A phenylalanine, the only one in the sequence, closes the chain of the DUF4258 domain-containing protein from Lichenibacterium minor. It lies in a site built from strands, with helical and loop residues alongside, and that site is the target for a nanobody.

Target sequence: MKERLRMAQANYKTETGVVRSVAANPSCHWIWTRHAREEMRNDQRVIADIQHALTNGHVDLIERKQDDVWRVLGRDLDGKPCGVACAVDEDIPSIKVITTF

Starting nanobody: QVQLVESGGGLVQAGGSLRLSCTASGYTPWIPEMAWYRQAPGKERELVAAIKYFGDTKYADSVKGRFTISRDNTKNTVSLQMDSLKPEDTAVYYCNAKRFDLEYLGDEDFWGQGTQVTVSS

Backbone model:
């Protein structure tokens, strides 16, 4: 089987490790968009719910535009499925939470 | 950009069933919610059912127990199974998708053209 076929089904293992590590880093700088805060209110989620989902979730999609946007699927502190659209910078370190769902 | 294609409407006798289907076309991974609305002659458009990305649902009181909404996130398809249909369910049914726009950081609503459901007695 060719390596390209396996790469086309990429599971984002490296990026999953990056987002989990950055989200768990006590020095991480967190940026929250207005839309993210509104969706969190609508879903009755607090910051800790989103940080938990990012620390324990996995990256299932990256939309590559001017800035890469990662979709992380995880669970909130109530155990409910939780999706997060975010931009991750490993070097600052920082996470911008663009929206949740 | 997002186009919604509906199918499954038609004429059915009271007590019958229909299944509506709607697919969002294009590359759009950011659809956190899909829904069905309906508009009967002489009435305002109303929500029938909505479903979030992970399957959380809500239904109008008038359809609870008779209608079931579902979605397939790999196909961006939303379906509405309509059982025990009544003449009062006669309406044009519209598919709705709420897309999150990464550039504007806001929600956009997309609507299908509508499909007629007619329930005869």
């Amino acid at each position: 089987m060719k390596e390209r076929l396996r790469m086309a089904q990429a599971n984002y293992k490296t990026e999953t490790g990056v987002v989990r590590s950055v989200a768990a880093n006590p020095s991480c700088h967190w940026i929250w968009t207005r839309h993210a805060r509104e969706e969190m209110r609508n879903d009755q989620r607090v910051i800790a719910d989103i940080q938990h989902a990012l620390t324990n979730g996995h990256v299932d999609l990256i939309e590559r535009k001017q800035d890469d946007v990662w979709r992380v699927l995880g669970r909130d502190l109530d155990g409910k499925p939780c999706g997060v659209a975010c931009a991750v910078d490993e070097d600052i370190p920082s996470i911008k939470v663009i929206t949740t769902f | 950009q997002v186009q919604l294609v509906e199918s499954g409407g038609g004429l059915v006798q009271a007590g019958g069933s229909l299944r509506l289907s709607c697919t969002a076309s294009g590359y759009t991974p950011w659809i956190p919610e899909m829904a069905w609305y309906r508009q009967a002659p002489g009435k305002e458009r109303e929500l029938v059912a909505a479903i979030k990305y992970f399957g959380d649902t809500k239904y109008a009181d008038s359809v609870k127990g008779r209608f079931t909404i579902s979605r397939d996130n790999t196909k961006n398809t939303v379906s509405l199974q309509m059982d025990s249909l009544k003449p009062e369910d006669t309406a044009v049914y519209y598919c709705n998708a709420k897309r999150f726009d990464l550039e504007y950081l806001g929600d956009e609503d997309f609507w299908g053209q509508g499909t007629q459901v007619t329930v005869s007695s």

Every structure described here, and every gain, loss or lack of change in binding, is a computational estimate rather than a measurement. Residues are numbered sequentially along each chain, without an antibody numbering scheme.

In the starting model, the binder's CDR1 lies on the target's strands, with P29 against L61 and W30 against E63, V69, R71 and A85. From CDR2, K52 pairs with target D43, while Y53 and F54 meet the terminal F101. From CDR3, F100 rests on target H35, I98 and T99, and L102 on E63 and V69. Each round applies its replacements to the running best.

## Round 1: K52R

K52R, in the binder's CDR2, increases predicted affinity. Lysine forms a salt bridge with D43 in a target helix, and arginine keeps it. Since the partner is the same, the contacts do not account for the gain, although arginine's broad guanidinium group may engage a carboxylate more favorably. R52 is carried forward.

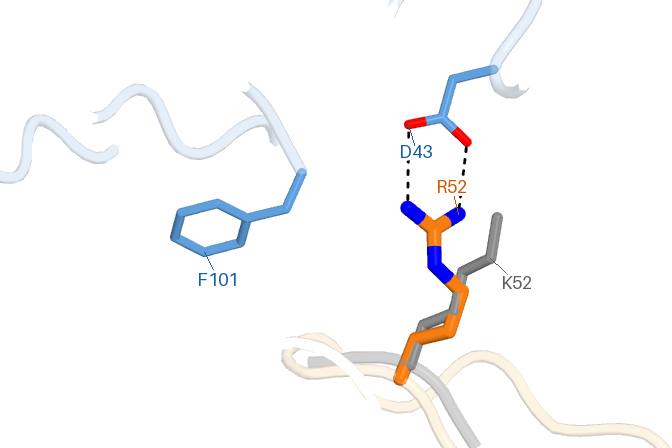
K52R beside target D43 and F101, with the old side chain in gray, the new one in orange and target residues in blue. Here and below, any dashes link polar atoms that lie close in one sampled model; only those that persist from model to model count as bonds in the text.

## Round 2: Y53S

The neighboring replacement Y53S is predicted to weaken binding greatly. Tyrosine donates or accepts a hydrogen bond at target R71 and packs against R71 and F101. With serine, the nanobody cannot be placed reliably. Serine retains a hydroxyl but has neither the reach nor the ring, which suggests that this spot needs a large side chain. Y53 stays.

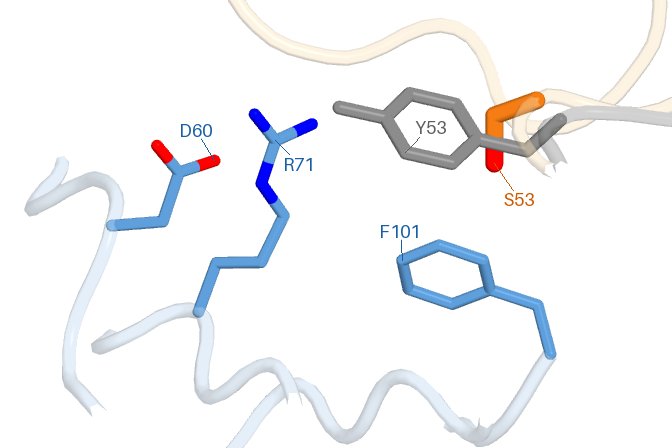
Y53S with target D60, R71 and F101.

## Round 3: P32F

With P32F in CDR1, predicted binding is essentially unchanged. Proline only grazes target F101, and phenylalanine finds no lasting partner. Nearby, the hydrogen bond to target E63 passes from binder W30 to Y27, while F54 loses its packing on target L73 and D107 its packing on H35. These shifts may simply offset one another. The running best keeps P32.

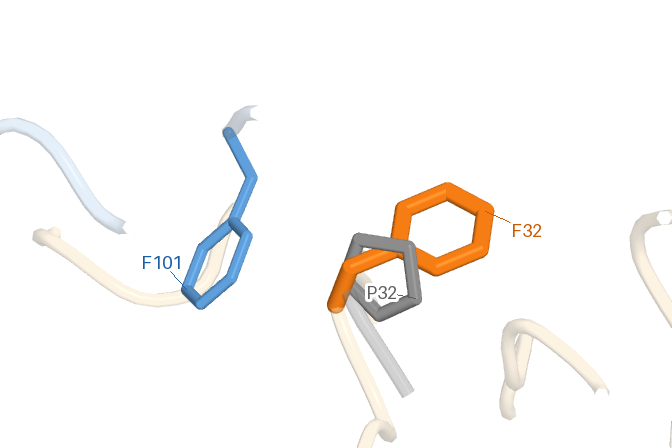
P32F with target F101.

## Round 4: G106Q

G106Q, in CDR3, leaves predicted affinity about the same. Both glycine and glutamine merely brush target H35, so the added polar side chain has no evident job at the interface. The replacement is not adopted.

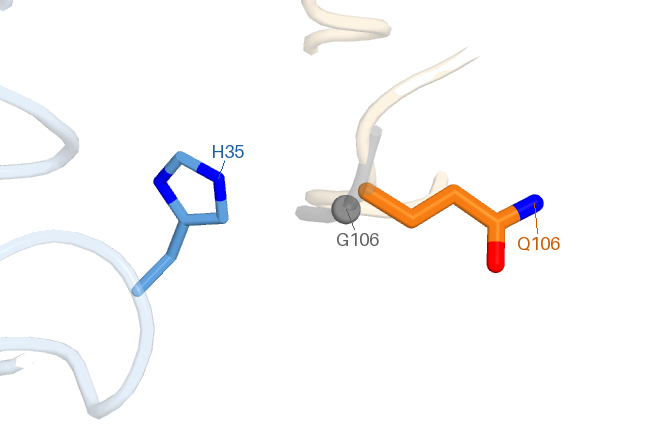
G106Q with target H35.

## Round 5: F54R and F100H

Together, F54R in CDR2 and F100H in CDR3 are predicted to strengthen binding. The binder's F54 covers a largely nonpolar patch of target L73, P81, C82, G83 and F101. Arginine reaches elsewhere, forming salt bridges with D76 and D78, hydrogen bonding to the backbone of D43, and packing against D43, R45 and K80. The acidic partners plausibly outweigh the repulsion from target R45.

The binder's F100 offers only packing, on target H35, I98 and T99. Histidine keeps a flat ring, now against H35, E39, T99 and F101, and adds hydrogen bonds to T99 and the backbone of T100.

The whole pose shifts as well. Binder Y27 takes over the hydrogen bond to E63 from W30, which gains packing on F101. Y53 gives up its hydrogen bond to R71, and L102 leaves E63. This round cannot divide the credit between the replacements, and both enter the running best.

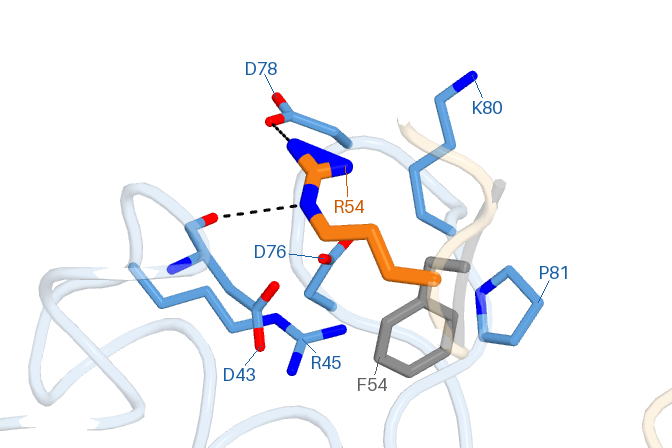
F54R, with the old binder laid onto the new pose, among target D43, R45, D76, D78, K80 and P81.

## Round 6: R54F

Predicted affinity decreases sharply with R54F, which restores the original residue while keeping H100. Phenylalanine returns to the patch around target L73 and P81, forfeiting the salt bridges to D76 and D78. The earlier hydrogen bonds from binder W30 and Y53 reappear, but Y27 loses its bond to target E63, R52 its salt bridge to E39, and Y53 its packing on P81. With H100 present, then, arginine matters greatly, apparently for the arrangement of the wider interface as well as for its own contacts. R54 is retained.

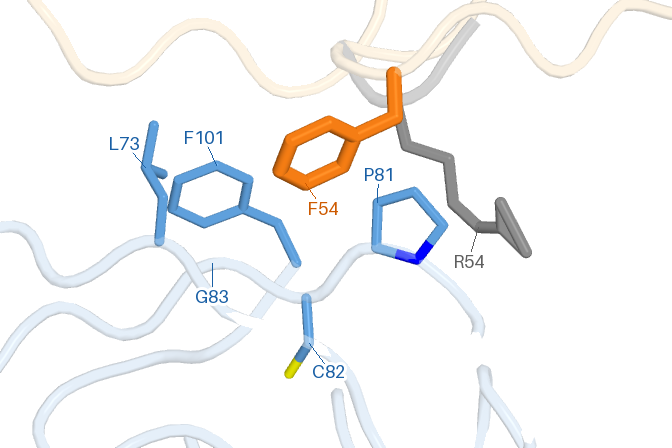
R54F, with the old binder laid onto the new pose, beside target L73, P81, C82, G83 and F101.

## Round 7: D56L and L102Y

The variant carrying D56L in CDR2 and L102Y in CDR3 underperforms badly in silico. Binder D56 makes only glancing contact with target Q44, whereas L102 now packs on the strand residues I98 and T99. The variant has no dependable pose. Tyrosine may be too bulky for leucine's place, but the lost aspartate could also be responsible. Neither replacement is kept.

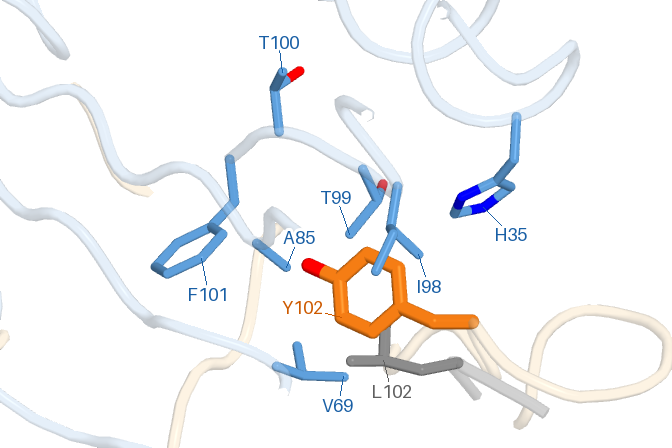
L102Y, with the variant laid onto the earlier pose, among target H35, V69, A85, I98, T99, T100 and F101.

## Round 8: E103G

E103G, in CDR3, makes predicted binding much weaker. The glutamate has no persistent target contact, yet without it the complex becomes uncertain, so lost contacts are not the explanation. One possibility is that glycine loosens the loop that presents L102 and L105. E103 remains.

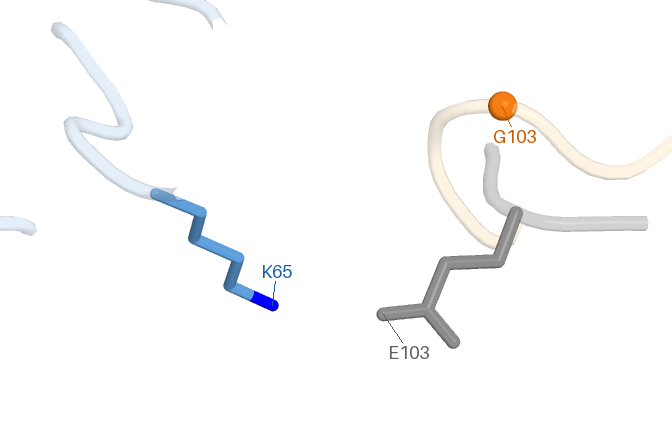
E103G with target K65.

## Round 9: L102N

Predicted binding is strongly reduced by L102N. Asparagine abandons leucine's packing on target I98 and T99 and lies against H35 instead. In addition, binder H100 loses contact with F101, and L105 with T33 and H35. The two side chains are similar in size, so the likely cause is polarity: an amide is a poor partner for isoleucine, and its departure seems to unsettle the loop. The running best keeps L102.

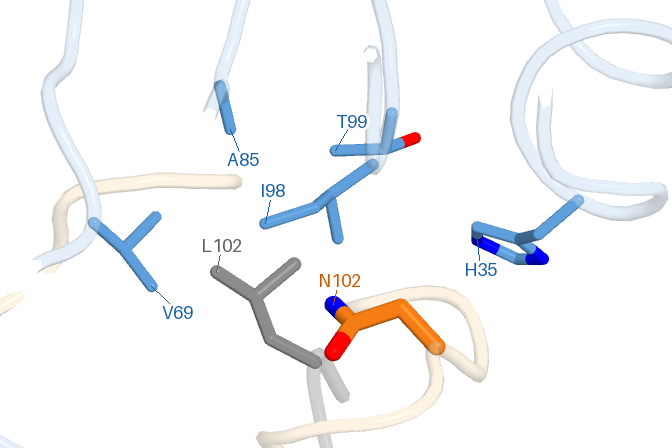
L102N with target H35, V69, A85, I98 and T99.

## Round 10: P29F and R54F

Combining P29F in CDR1 with R54F in CDR2 gives a large decrease in predicted affinity. Proline packs on target L61, and its backbone hydrogen bonds to R71. F29 touches L61 and E63 but lacks that bond. F54 again trades the aspartates for the nonpolar patch, while R52 loses target E39 and Y53 loses P81 and C82. Because R54F is already damaging alone, the effect of P29F is unclear, except that it provides no rescue. Both are dropped.

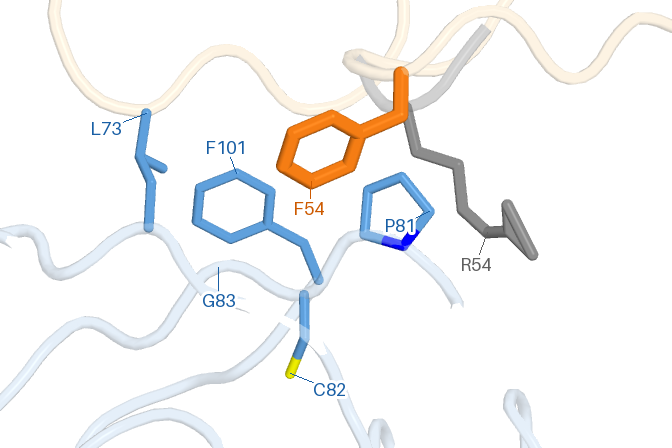
R54F, with the old binder laid onto the new pose, against target L73, P81, C82, G83 and F101.

## Round 11: D56S and L105F

D56S in CDR2 and L105F in CDR3 are jointly predicted to weaken binding severely. Binder L105 rests on target T33 and H35, D56 is peripheral, and the variant settles into no clear binding mode. A rigid ring may fit poorly where leucine sits. However, this pair also removes D56, as round 7 does, so a role for the aspartate remains possible. The running best is unaltered.

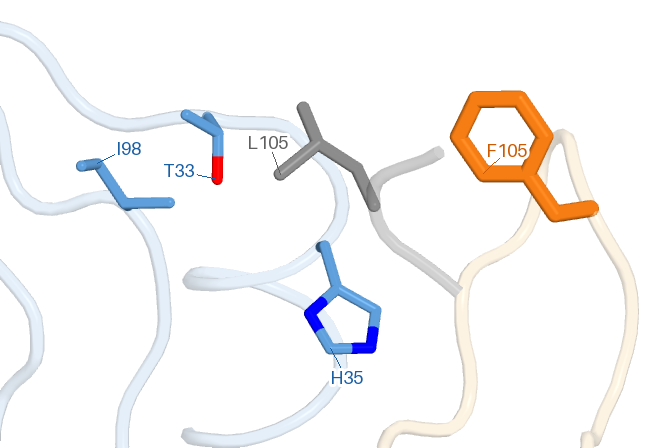
L105F, with the variant laid onto the earlier pose, beside target T33, H35 and I98.

## Round 12: G26I

With G26I in CDR1, predicted binding is far weaker. The glycine has no stable contact with the target, but its replacement leaves the pose unresolved. The cause may lie within the nanobody: glycine allows backbone angles that branched isoleucine resists, and the loop may need them to position Y27, P29 and W30. G26 stays.

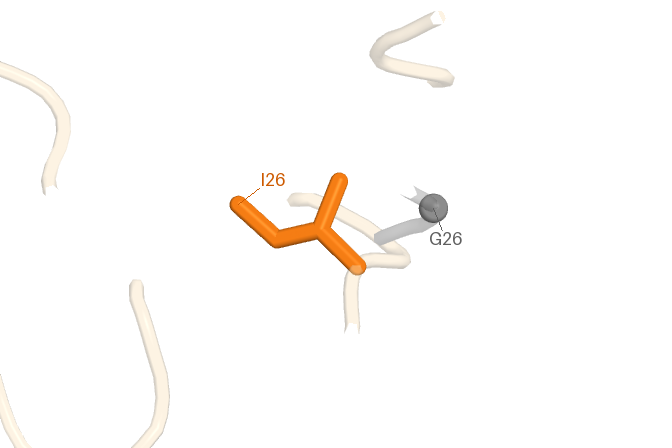
G26I, with the variant laid onto the earlier pose and no target residue near enough to draw.

## Round 13: G26W and Y27N

Predicted affinity falls steeply when G26W and Y27N are made together in CDR1. Binder Y27 packs against target E63 and hydrogen bonds to it, and the shorter asparagine may be unable to do both. No trustworthy pose emerges. Since replacing G26 can be enough to produce this result, the tyrosine's contribution cannot be separated. Neither replacement goes forward.

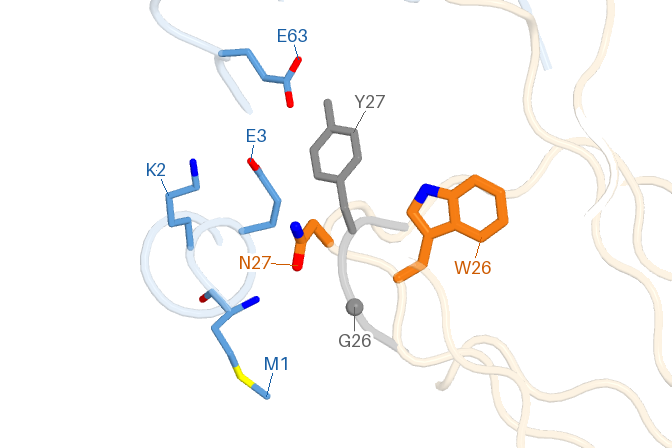
Y27N and G26W, with the variant laid onto the earlier pose, near target M1, K2, E3 and E63.

## Round 14: R54D

R54D, in CDR2, underperforms the running best by a wide margin in silico. Arginine's salt bridges to target D76 and D78 give way to an undefined interface. Aspartate is short and shares the charge of those partners, and the nearby R45 and K80 evidently do not compensate. Along with R54F, this points to a preference for a long, positive side chain. R54 is kept.

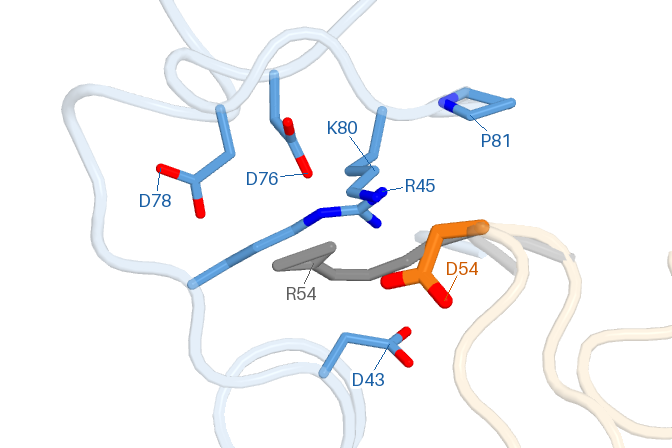
R54D, with the variant laid onto the earlier pose, among target D43, R45, D76, D78, K80 and P81.

## Round 15: G106Q

G106Q is made again, now alongside R54 and H100, and predicted binding is improved. As in round 4, glycine and glutamine each only skim target H35, so the contacts do not explain the gain. Glutamine might steady CDR3 in the shifted pose, showing why a neutral replacement can merit another test in a new background. Q106 joins the running best.

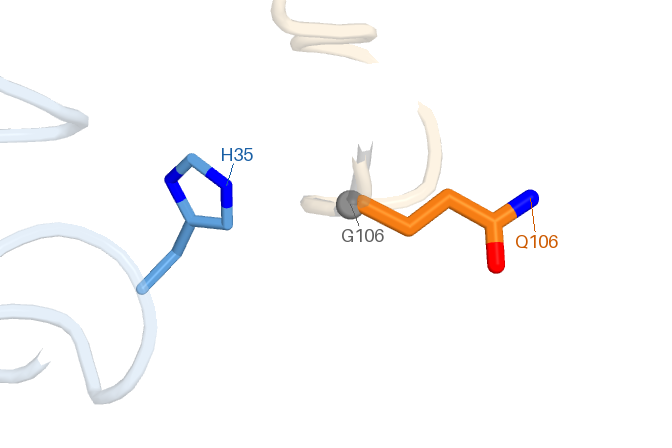
G106Q beside target H35.

## Round 16: G26N and Y53R

G26N in CDR1 with Y53R in CDR2 greatly reduces predicted binding. Binder Y53 now packs on target P81, C82 and F101, a surface that seems better suited to a ring than to a charge, while G26 has no regular partner. The variant cannot be positioned with confidence. Each position has proved sensitive alone, so either replacement could be responsible, and both are discarded.

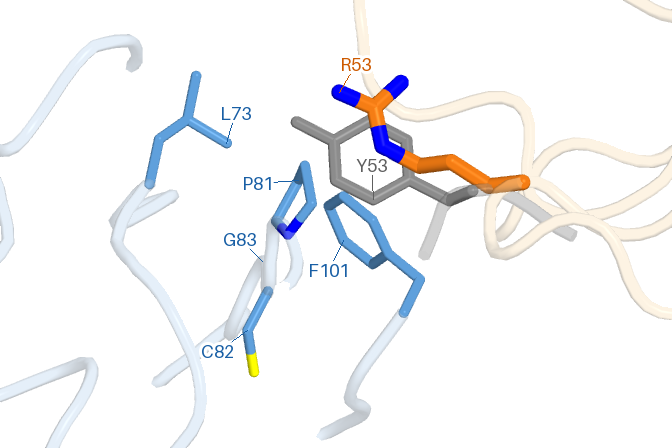
Y53R with target L73, P81, C82, G83 and F101.

## What the target wants

The best design is that of round 15, carrying K52R, F54R, F100H and G106Q. Its modelled interface is confident, and its predicted binding is much stronger than that of the starting nanobody.

Final nanobody: QVQLVESGGGLVQAGGSLRLSCTASGYTPWIPEMAWYRQAPGKERELVAAIRYRGDTKYADSVKGRFTISRDNTKNTVSLQMDSLKPEDTAVYYCNAKRHDLEYLQDEDFWGQGTQVTVSS

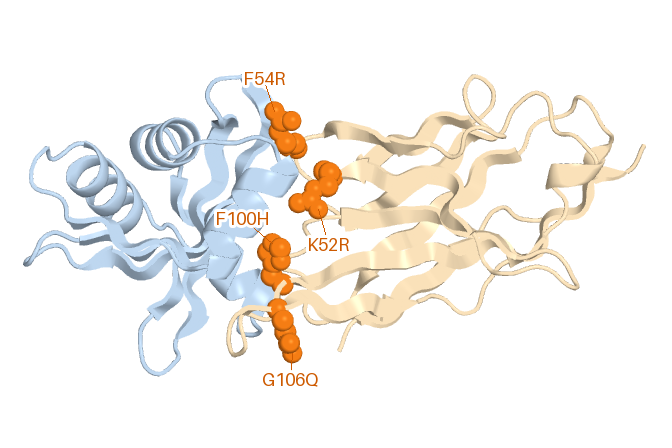
The final complex, with the target in pale blue, the binder in pale orange and side chains that differ from the start as orange spheres.

The predictions favor long, positive side chains in CDR2: R52 for target E39 and D43, and R54 for D76 and D78. Between them, they favor aromatic Y53 on P81, C82 and F101. In CDR3, the preferred arrangement has nonpolar L102 on target A85, I98 and T99, L105 on T33 and H35, and H100 hydrogen bonding to the backbone of T100, although histidine's own benefit is not isolated. Binder D107 hydrogen bonds to H35 despite lying near E39, and Q106 is favored for reasons the contacts do not reveal. CDR1 completes the modelled interface with Y27 at target E63, P29 at L61 and R71, and the broad ring of W30 across the strands.

The predictions argue against phenylalanine or aspartate at binder position 54, a small residue at 53 and a polar amide at 102. Larger rings at 102 and 105, and replacements of D56, are suspect but tested only in pairs. The predictions also favor leaving G26 and E103 in place, even though neither holds a steady contact with the target.